A nanobody against methionyl-tRNA formyltransferase

The starting design was a 120-residue nanobody, modelled with its CDR2 and CDR3 against methionyl-tRNA formyltransferase from Faecalibacterium sp. CAG:82-related_59_9, possibly a single domain of that enzyme.

Target: MLDKAMAEFKLSESAAHIHNWVRGMNPWPGAWFMTAGGKKIKVMECRVAPSHGEAPGTVLATKPLTVACGEGAVQLLHVVPEGKKPMDGTSFAAGLRLKTGDSL

Starting nanobody: QVQLQESGGGLVQPGGSLRLSCAASGSNFSRNALGWYRQAPGKQREQVATIFAGGITYYADSVKGRFTISRDNAKNTVYLQMNSLKPEDTAVYYCNAAGRLTEDEEYESWGQGTQVTVSS

Modelled complex:
């Protein structure tokens, strides 16, 4: 019995690792992380982007949603928040009223 | 969904090797996570190794370095190469597949099992 907990990643990991993980866990079970608020967010598509040393989880941009990692950043292009339908990262950020500098 | 049939089990001496095979039929083999589990008498079934559709692998600590999982999507087959076998590896080994039927529906399929016995 596969445990979906295996697909978890932390934003403290490198963007390159997270990108490979997301691709490797699709289509099933789907890679996911936990927000600071305790919500599970499944990531269906992401892209590596540069960062400038911000703490992991720091929102760098919201269009597209871009979040600092342990090294580099990821753009969260398509996500599935716990209990919700798939949405793009920009819509997800808008729904949470995220701004640059917030912690995801 | 897939239907799974294991083979390759048997009796082997400590330190020996076996290669388990699991033939799959049905659709979606390449999109599934595939795994091997084992159950010794009186114990709970435990995960041994998993290979995900994207190629990421997982191994239980007890088998790392000794067992290798692989898949051949062209032959709809998943393998478990077991080297340096120990008596504690004795168990029934089950093939497992997990994935999606639809966007909202997941499934899991199990083989019938193949016995591996490691004994002098």
């Amino acid at each position: 019995m596969l445990d979906k907990a295996m697909a978890e990643f932390k934003l403290s990991e490198s963007a390159a690792h997270i990108h490979n993980w997301v691709r490797g866990m699709n289509p099933w079970p789907g890679a996911w992380f936990m927000t600071a608020g305790g919500k599970k967010i499944k990531v269906m598509e992401c892209r590596v982007a540069p960062s400038h040393g911000e703490a992991p989880g720091t929102v760098l941009a919201t269009k597209p949603l871009t979040v600092a990692c342990g090294e580099g950043a990821v753009q969260l292009l398509h996500v599935v928040p716990e209990g919700k339908k798939p949405m793009d990262g920009t819509s997800f950020a808008a729904g949470l009223r995220l701004k640059t500098g917030d912690s995801l | 969904q897939v239907q799974l049939q294991e083979s390759g089990g048997g009796l082997v001496q400590p330190g020996g090797s076996l290669r388990l095979s699991c033939a799959a039929s049905g659709s979606n083999f390449s999109r599934n996570a595939l795994g091997w589990y084992r159950q010794a008498p009186g114990k709970q079934r435990e995960q041994v190794a998993t290979i995900f559709a994207g190629g990421i692998t997982y191994y239980a600590d007890s088998v790392k370095g000794r067992f290798t999982i692989s898949r051949d999507n062209a032959k709809n087959t998943v393998y478990l190469q077991m080297n340096s076998l120990k008596p504690e590896d004795t168990a029934v080994y089950y093939c497992n597949a997990a994935g999606r039927l639809t966007e909202d529906e997941e499934y899991e399929s199990w083989g019938q099992g193949t016995q591996v016995t490691v004994s002098s």

With each chain numbered sequentially, not by an antibody scheme, CDR2 lay along the target's Met6 and its stretch from Trp21 to Pro29. The nanobody's Ala33, Ala98, Arg100 and Glu106 gathered around target Trp28, while its Tyr37, Glu108 and Trp110 met target Met1. Every statement about binding here rests on a prediction of the interface, and the structures too were computed, not measured. Each step made replacements in the incumbent, the best design so far, and was compared with it.

Step 1. A53R/R100L was predicted to impair binding. The nanobody's Ala53 had only grazed the target, but Arg100 had rested on target Trp28 and hydrogen-bonded to the Pro27 backbone, despite the like charge of nearby Lys42. No reliable pose emerged, so neither replacement could be singled out.

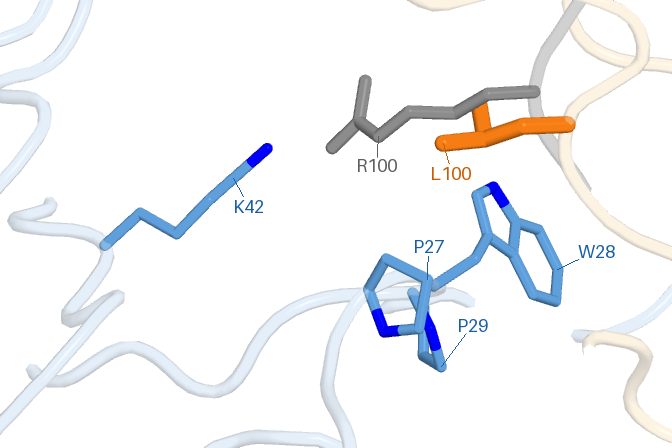
R100L beside target Pro27, Trp28, Pro29 and Lys42, with the old side chain gray, the new one orange and target residues blue. Here and below, any dashes link polar atoms that lie close in one sampled model; the text goes by what most predictions agree on, which may be fewer bonds.

Step 2. F52L/A98Y/E108K was also predicted to impair binding, and its placement was uncertain. It shrank the nanobody's Phe52, which had covered target Met6, Met25 and Pro29, and added bulk beside target Leu2 and Trp28. It also reversed the charge of Glu108, which had hydrogen-bonded to the backbone of target Met1 and Leu2.

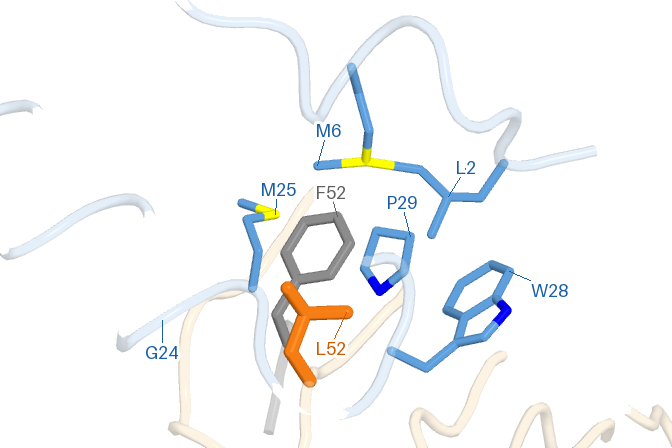
F52L with target Met6, Met25 and Pro29.

Step 3. A53R alone was predicted to impair binding. The alanine had lightly brushed target Gly24, Asn26 and Pro27. Without a dependable model of the arginine, the contacts offered no explanation.

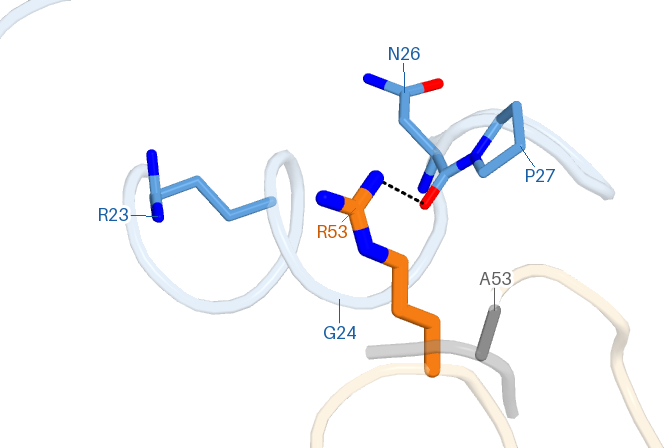
A53R near target Arg23, Gly24, Asn26 and Pro27.

Step 4. For T50V/A53I/A98V, the prediction was sharply impaired binding. The nanobody's Thr50 had touched target Leu2, and Ala98 both Leu2 and Trp28. Branched side chains in place of two alanines may have crowded the site, but no trustworthy pose was available to check.

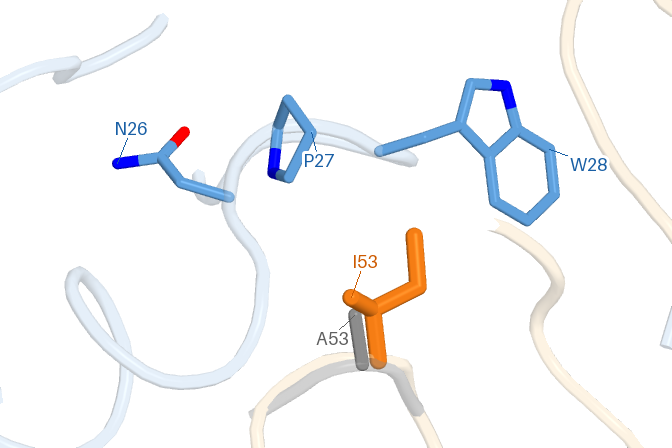
A53I next to target Asn26, Pro27 and Trp28.

Step 5. G54N/G99A was predicted to impair binding severely. The nanobody's Gly54 had shared a backbone hydrogen bond with target Gly24, while Gly99 had hardly reached Trp28. Replacing glycines can alter a loop's shape, though the unresolved pose left that a guess.

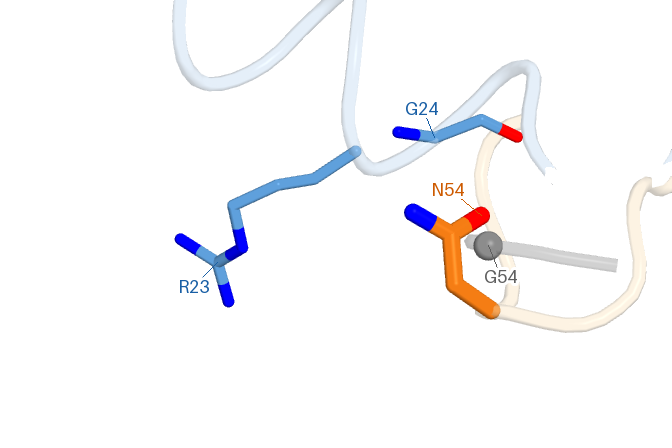
G54N with target Arg23 and Gly24.

Step 6. F52M/A53Y/G54L was predicted to impair binding. It rewrote three consecutive CDR2 residues, including the ring against target Met6, Met25 and Pro29 and the glycine bonded to Gly24. The variant could not be placed with confidence.

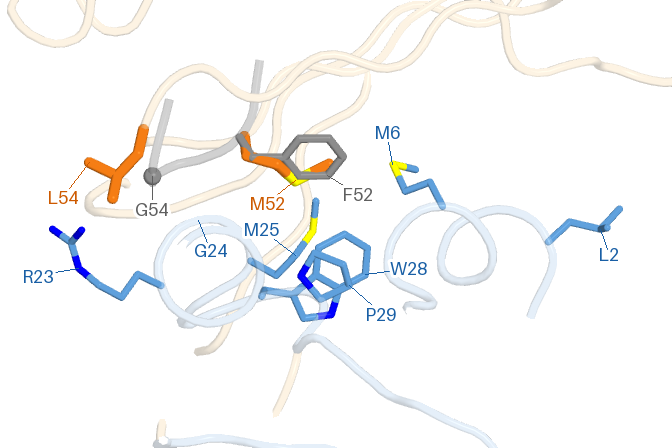
F52M and G54L among target Met6, Arg23, Gly24, Met25 and Pro29.

Step 7. With F52H/I56G/G99D, binding was predicted to be greatly impaired, and no convincing pose was found. Histidine made position 52 more polar, and glycine removed the side chain that had lain on target Trp21, Gly24 and Met25. Lost hydrophobic contact was one plausible cause.

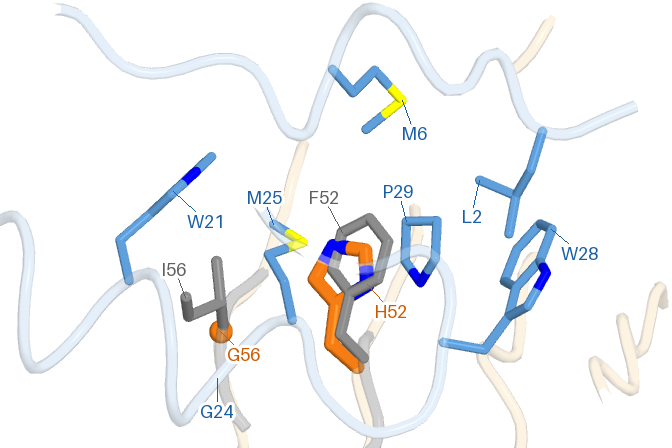
F52H and I56G overlaid on the incumbent's pose, with target Met6, Trp21, Gly24, Met25 and Pro29.

Step 8. G54F by itself was predicted to impair binding heavily. A large ring replaced the glycine bonded to target Gly24, and this version of CDR2 apparently could not accommodate it, since the model settled on no clear pose.

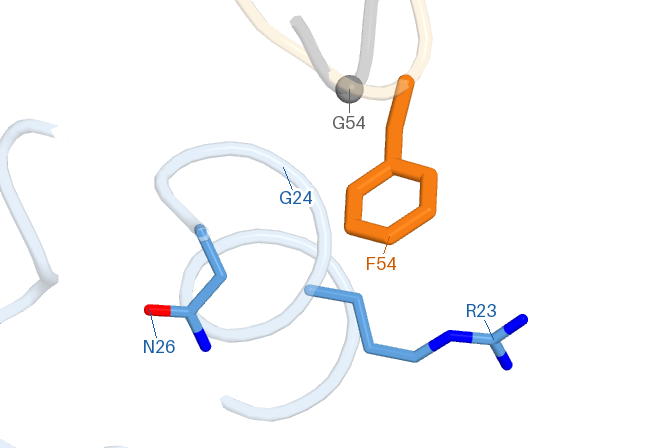
G54F overlaid on the incumbent's pose, near target Arg23, Gly24 and Asn26.

Step 9. I56V/Y58I was predicted to leave binding essentially unchanged. The nanobody's Val56 kept isoleucine's contacts with target Trp21, Gly24 and Met25, and Ile58 reached Trp21 as well as Met6. Smaller hydrophobic side chains seemed sufficient, but the starting design remained the incumbent.

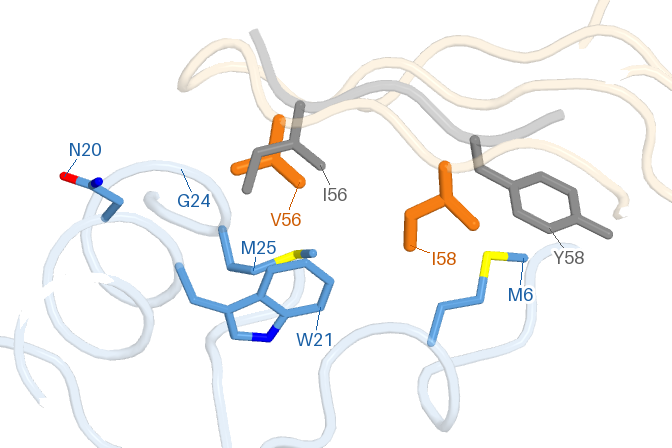
I56V and Y58I against target Met6, Trp21, Gly24 and Met25.

Step 10. A53R/G54F/Y58K was predicted to improve binding and became the incumbent. The nanobody's Arg53 now lay against target Gly24 and Pro27 and hydrogen-bonded to the Asn26 backbone. Phe54 rested on target Arg23, and Lys58 on Met6 and Trp21, presumably through its hydrocarbon stem. Thr50 gained target Met6, while Ile56 lost Met25. A53R and G54F had each fared poorly alone, so their value apparently depended on each other, on Lys58, or on both.

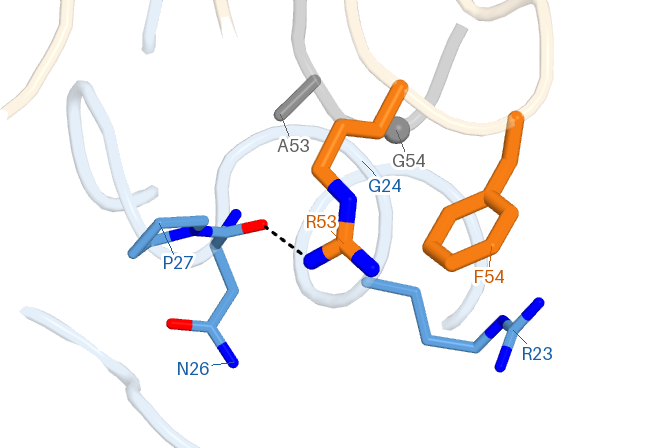
A53R and G54F with target Arg23, Gly24, Asn26 and Pro27.

Step 11. G99D/R100G/Y107R was predicted to impair binding. Removing the nanobody's Arg100 took a positive charge away from target Lys4 and Lys42, but sacrificed its bond to the Pro27 backbone and its packing on Trp28. Glu106 stopped packing on that tryptophan too. Positions 99 and 107 remained marginal, so weaker coverage of Trp28 seemed the likeliest cause.

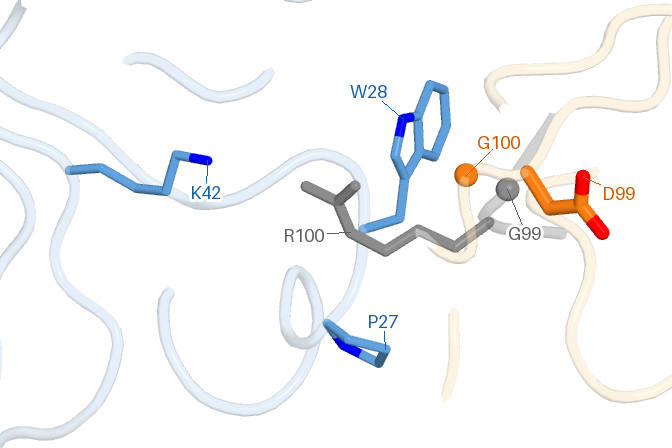
R100G and G99D near target Pro27, Trp28 and Lys42.

Step 12. E106W/E108Y was predicted to impair binding drastically, leaving no credible pose. The nanobody's Glu106 had formed a salt bridge with target Lys4 and a hydrogen bond with Trp28, and Glu108 had leaned on Leu2. Neither aromatic replacement could supply a negative charge for that salt bridge.

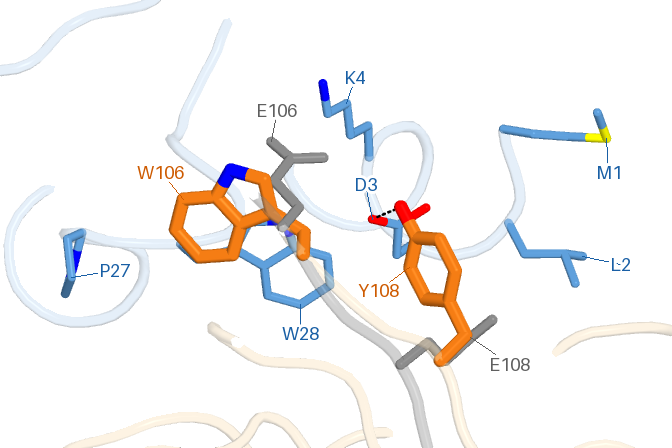
E108Y and E106W around target Met1, Leu2, Lys4 and Trp28.

Step 13. R53T was predicted to impair binding severely. The pose became uncertain, but threonine probably lacked the reach to cover target Gly24 and Pro27 and bond to the Asn26 backbone. The arginine that had been a liability in step 3 mattered greatly in its new setting.

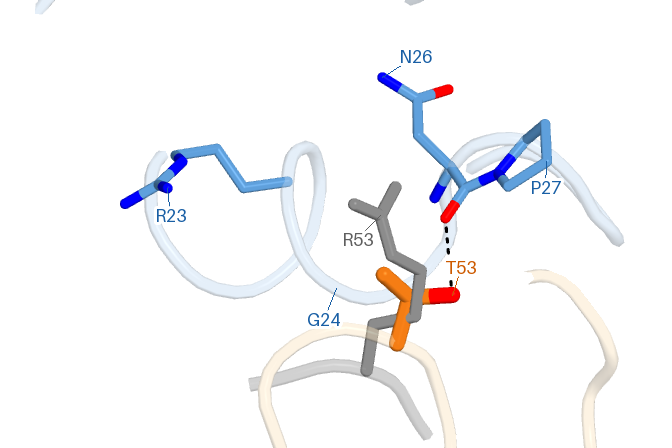
R53T beside target Gly24, Asn26 and Pro27.

Step 14. A33V was predicted to improve binding and was carried forward. This CDR1 position touched target Trp28 before and after, so valine's two extra carbons may simply have fitted the ring more snugly. The nanobody's Arg100 also no longer sat near target Lys42.

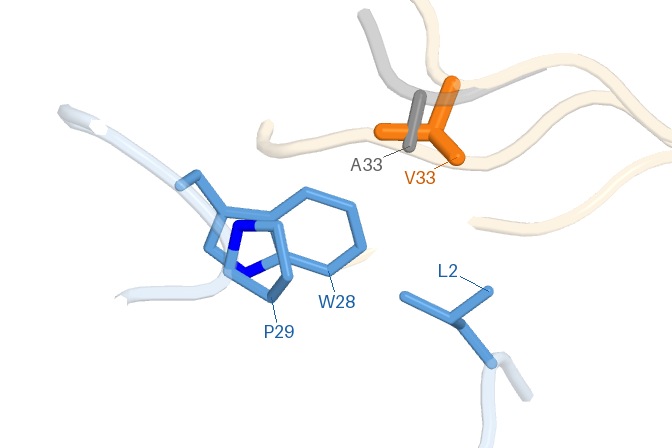
A33V with target Leu2, Trp28 and Pro29.

Step 15. F54N/G99N/Y107L was predicted to impair binding greatly. The nanobody's Asn54 touched target Gly24 instead of Arg23, and neighbouring Arg53 lost its contacts with Gly24, Asn26 and Pro27. Positions 99 and 107 made little or no contact either way, which suggested that Phe54 had helped hold the arginine in place.

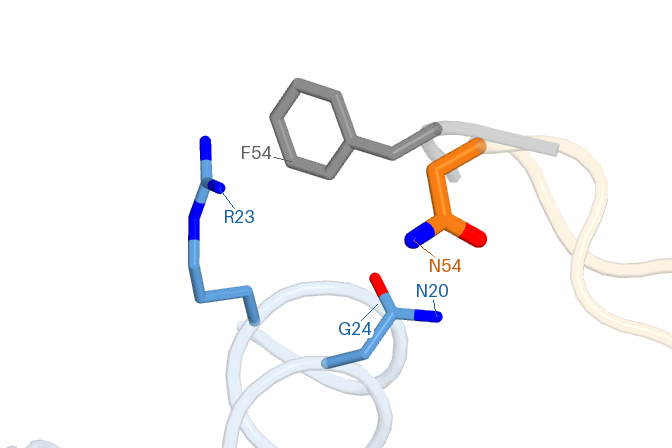
F54N near target Asn20, Arg23 and Gly24.

Step 16. I56V/E108D, predicted to improve binding, became the incumbent. The nanobody's Val56 kept target Trp21 and Gly24 but gave up Asn20. Asp108 still touched target Met1 and bonded to its backbone, but lost the bond to Leu2. These trimmed contacts did not explain the gain, and neither replacement could take sole credit.

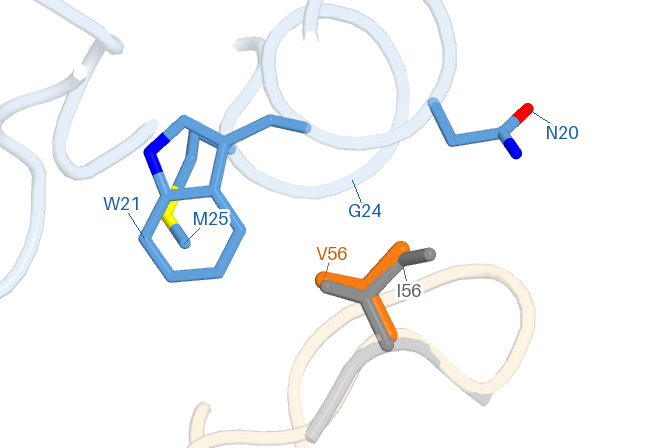
I56V with target Asn20, Trp21, Gly24 and Met25.

Step 17. For T50L/V56W/E106F, binding was predicted to be strongly impaired, with no reliable placement. Larger side chains replaced those facing target Met6, Trp21 and Gly24, and the acid paired with target Lys4 disappeared. Crowding, the lost charge or both could have been responsible.

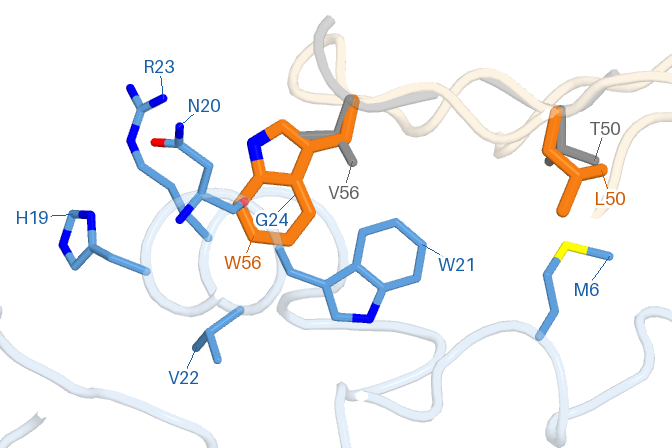
V56W and T50L overlaid on the incumbent's pose, with target Met6, Asn20, Trp21 and Gly24.

Step 18. F52L/Y107F was predicted to impair binding sharply, and the pose was again doubtful. The nanobody's Tyr107 had scarcely met target Met1, whereas Phe52 had spanned Met6, Met25 and Pro29. Losing that ring was the likelier cause, although it was never tested alone.

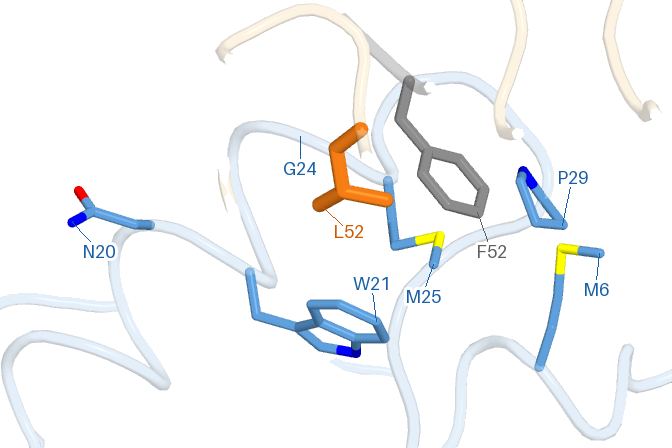
F52L among target Met6, Trp21, Met25 and Pro29.

The best design overall came from step 16 and carried A33V/A53R/G54F/I56V/Y58K/E108D. It had a confidently modelled interface and was predicted to bind far better than the start.

Final nanobody: QVQLQESGGGLVQPGGSLRLSCAASGSNFSRNVLGWYRQAPGKQREQVATIFRFGVTKYADSVKGRFTISRDNAKNTVYLQMNSLKPEDTAVYYCNAAGRLTEDEEYDSWGQGTQVTVSS

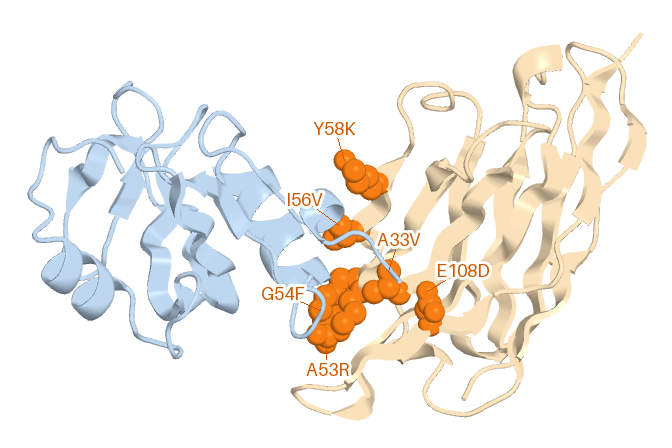
The final complex, with the target pale blue, the nanobody pale orange and the side chains that differ from the start as orange spheres.

Against this target, the predictions favored covering two neighbouring patches. On the first, the nanobody's Phe52 spanned target Met6, Met25 and Pro29, with Gln47 and Thr50 also on Met6. Compact Val56 and the long Lys58 met target Trp21. Arg53 reached target Gly24, Asn26 and Pro27, and aromatic Phe54 lay on Arg23, a pair favored only when introduced together with Lys58.

On the second patch, the predictions favored surrounding target Trp28 with the nanobody's modestly enlarged Val33, small Ala98 and long Arg100. Acids completed the interface, with Glu106 engaging target Lys4 and Trp28, and Asp108 bonding to the Met1 backbone.

The predictions disfavored shortening Arg53 once its partners were present, or introducing it or Phe54 alone. Designs that replaced Phe52, Arg100 or Glu106, enlarged Ala98, or put tryptophan or glycine at position 56 also fared worse, though always with other replacements alongside.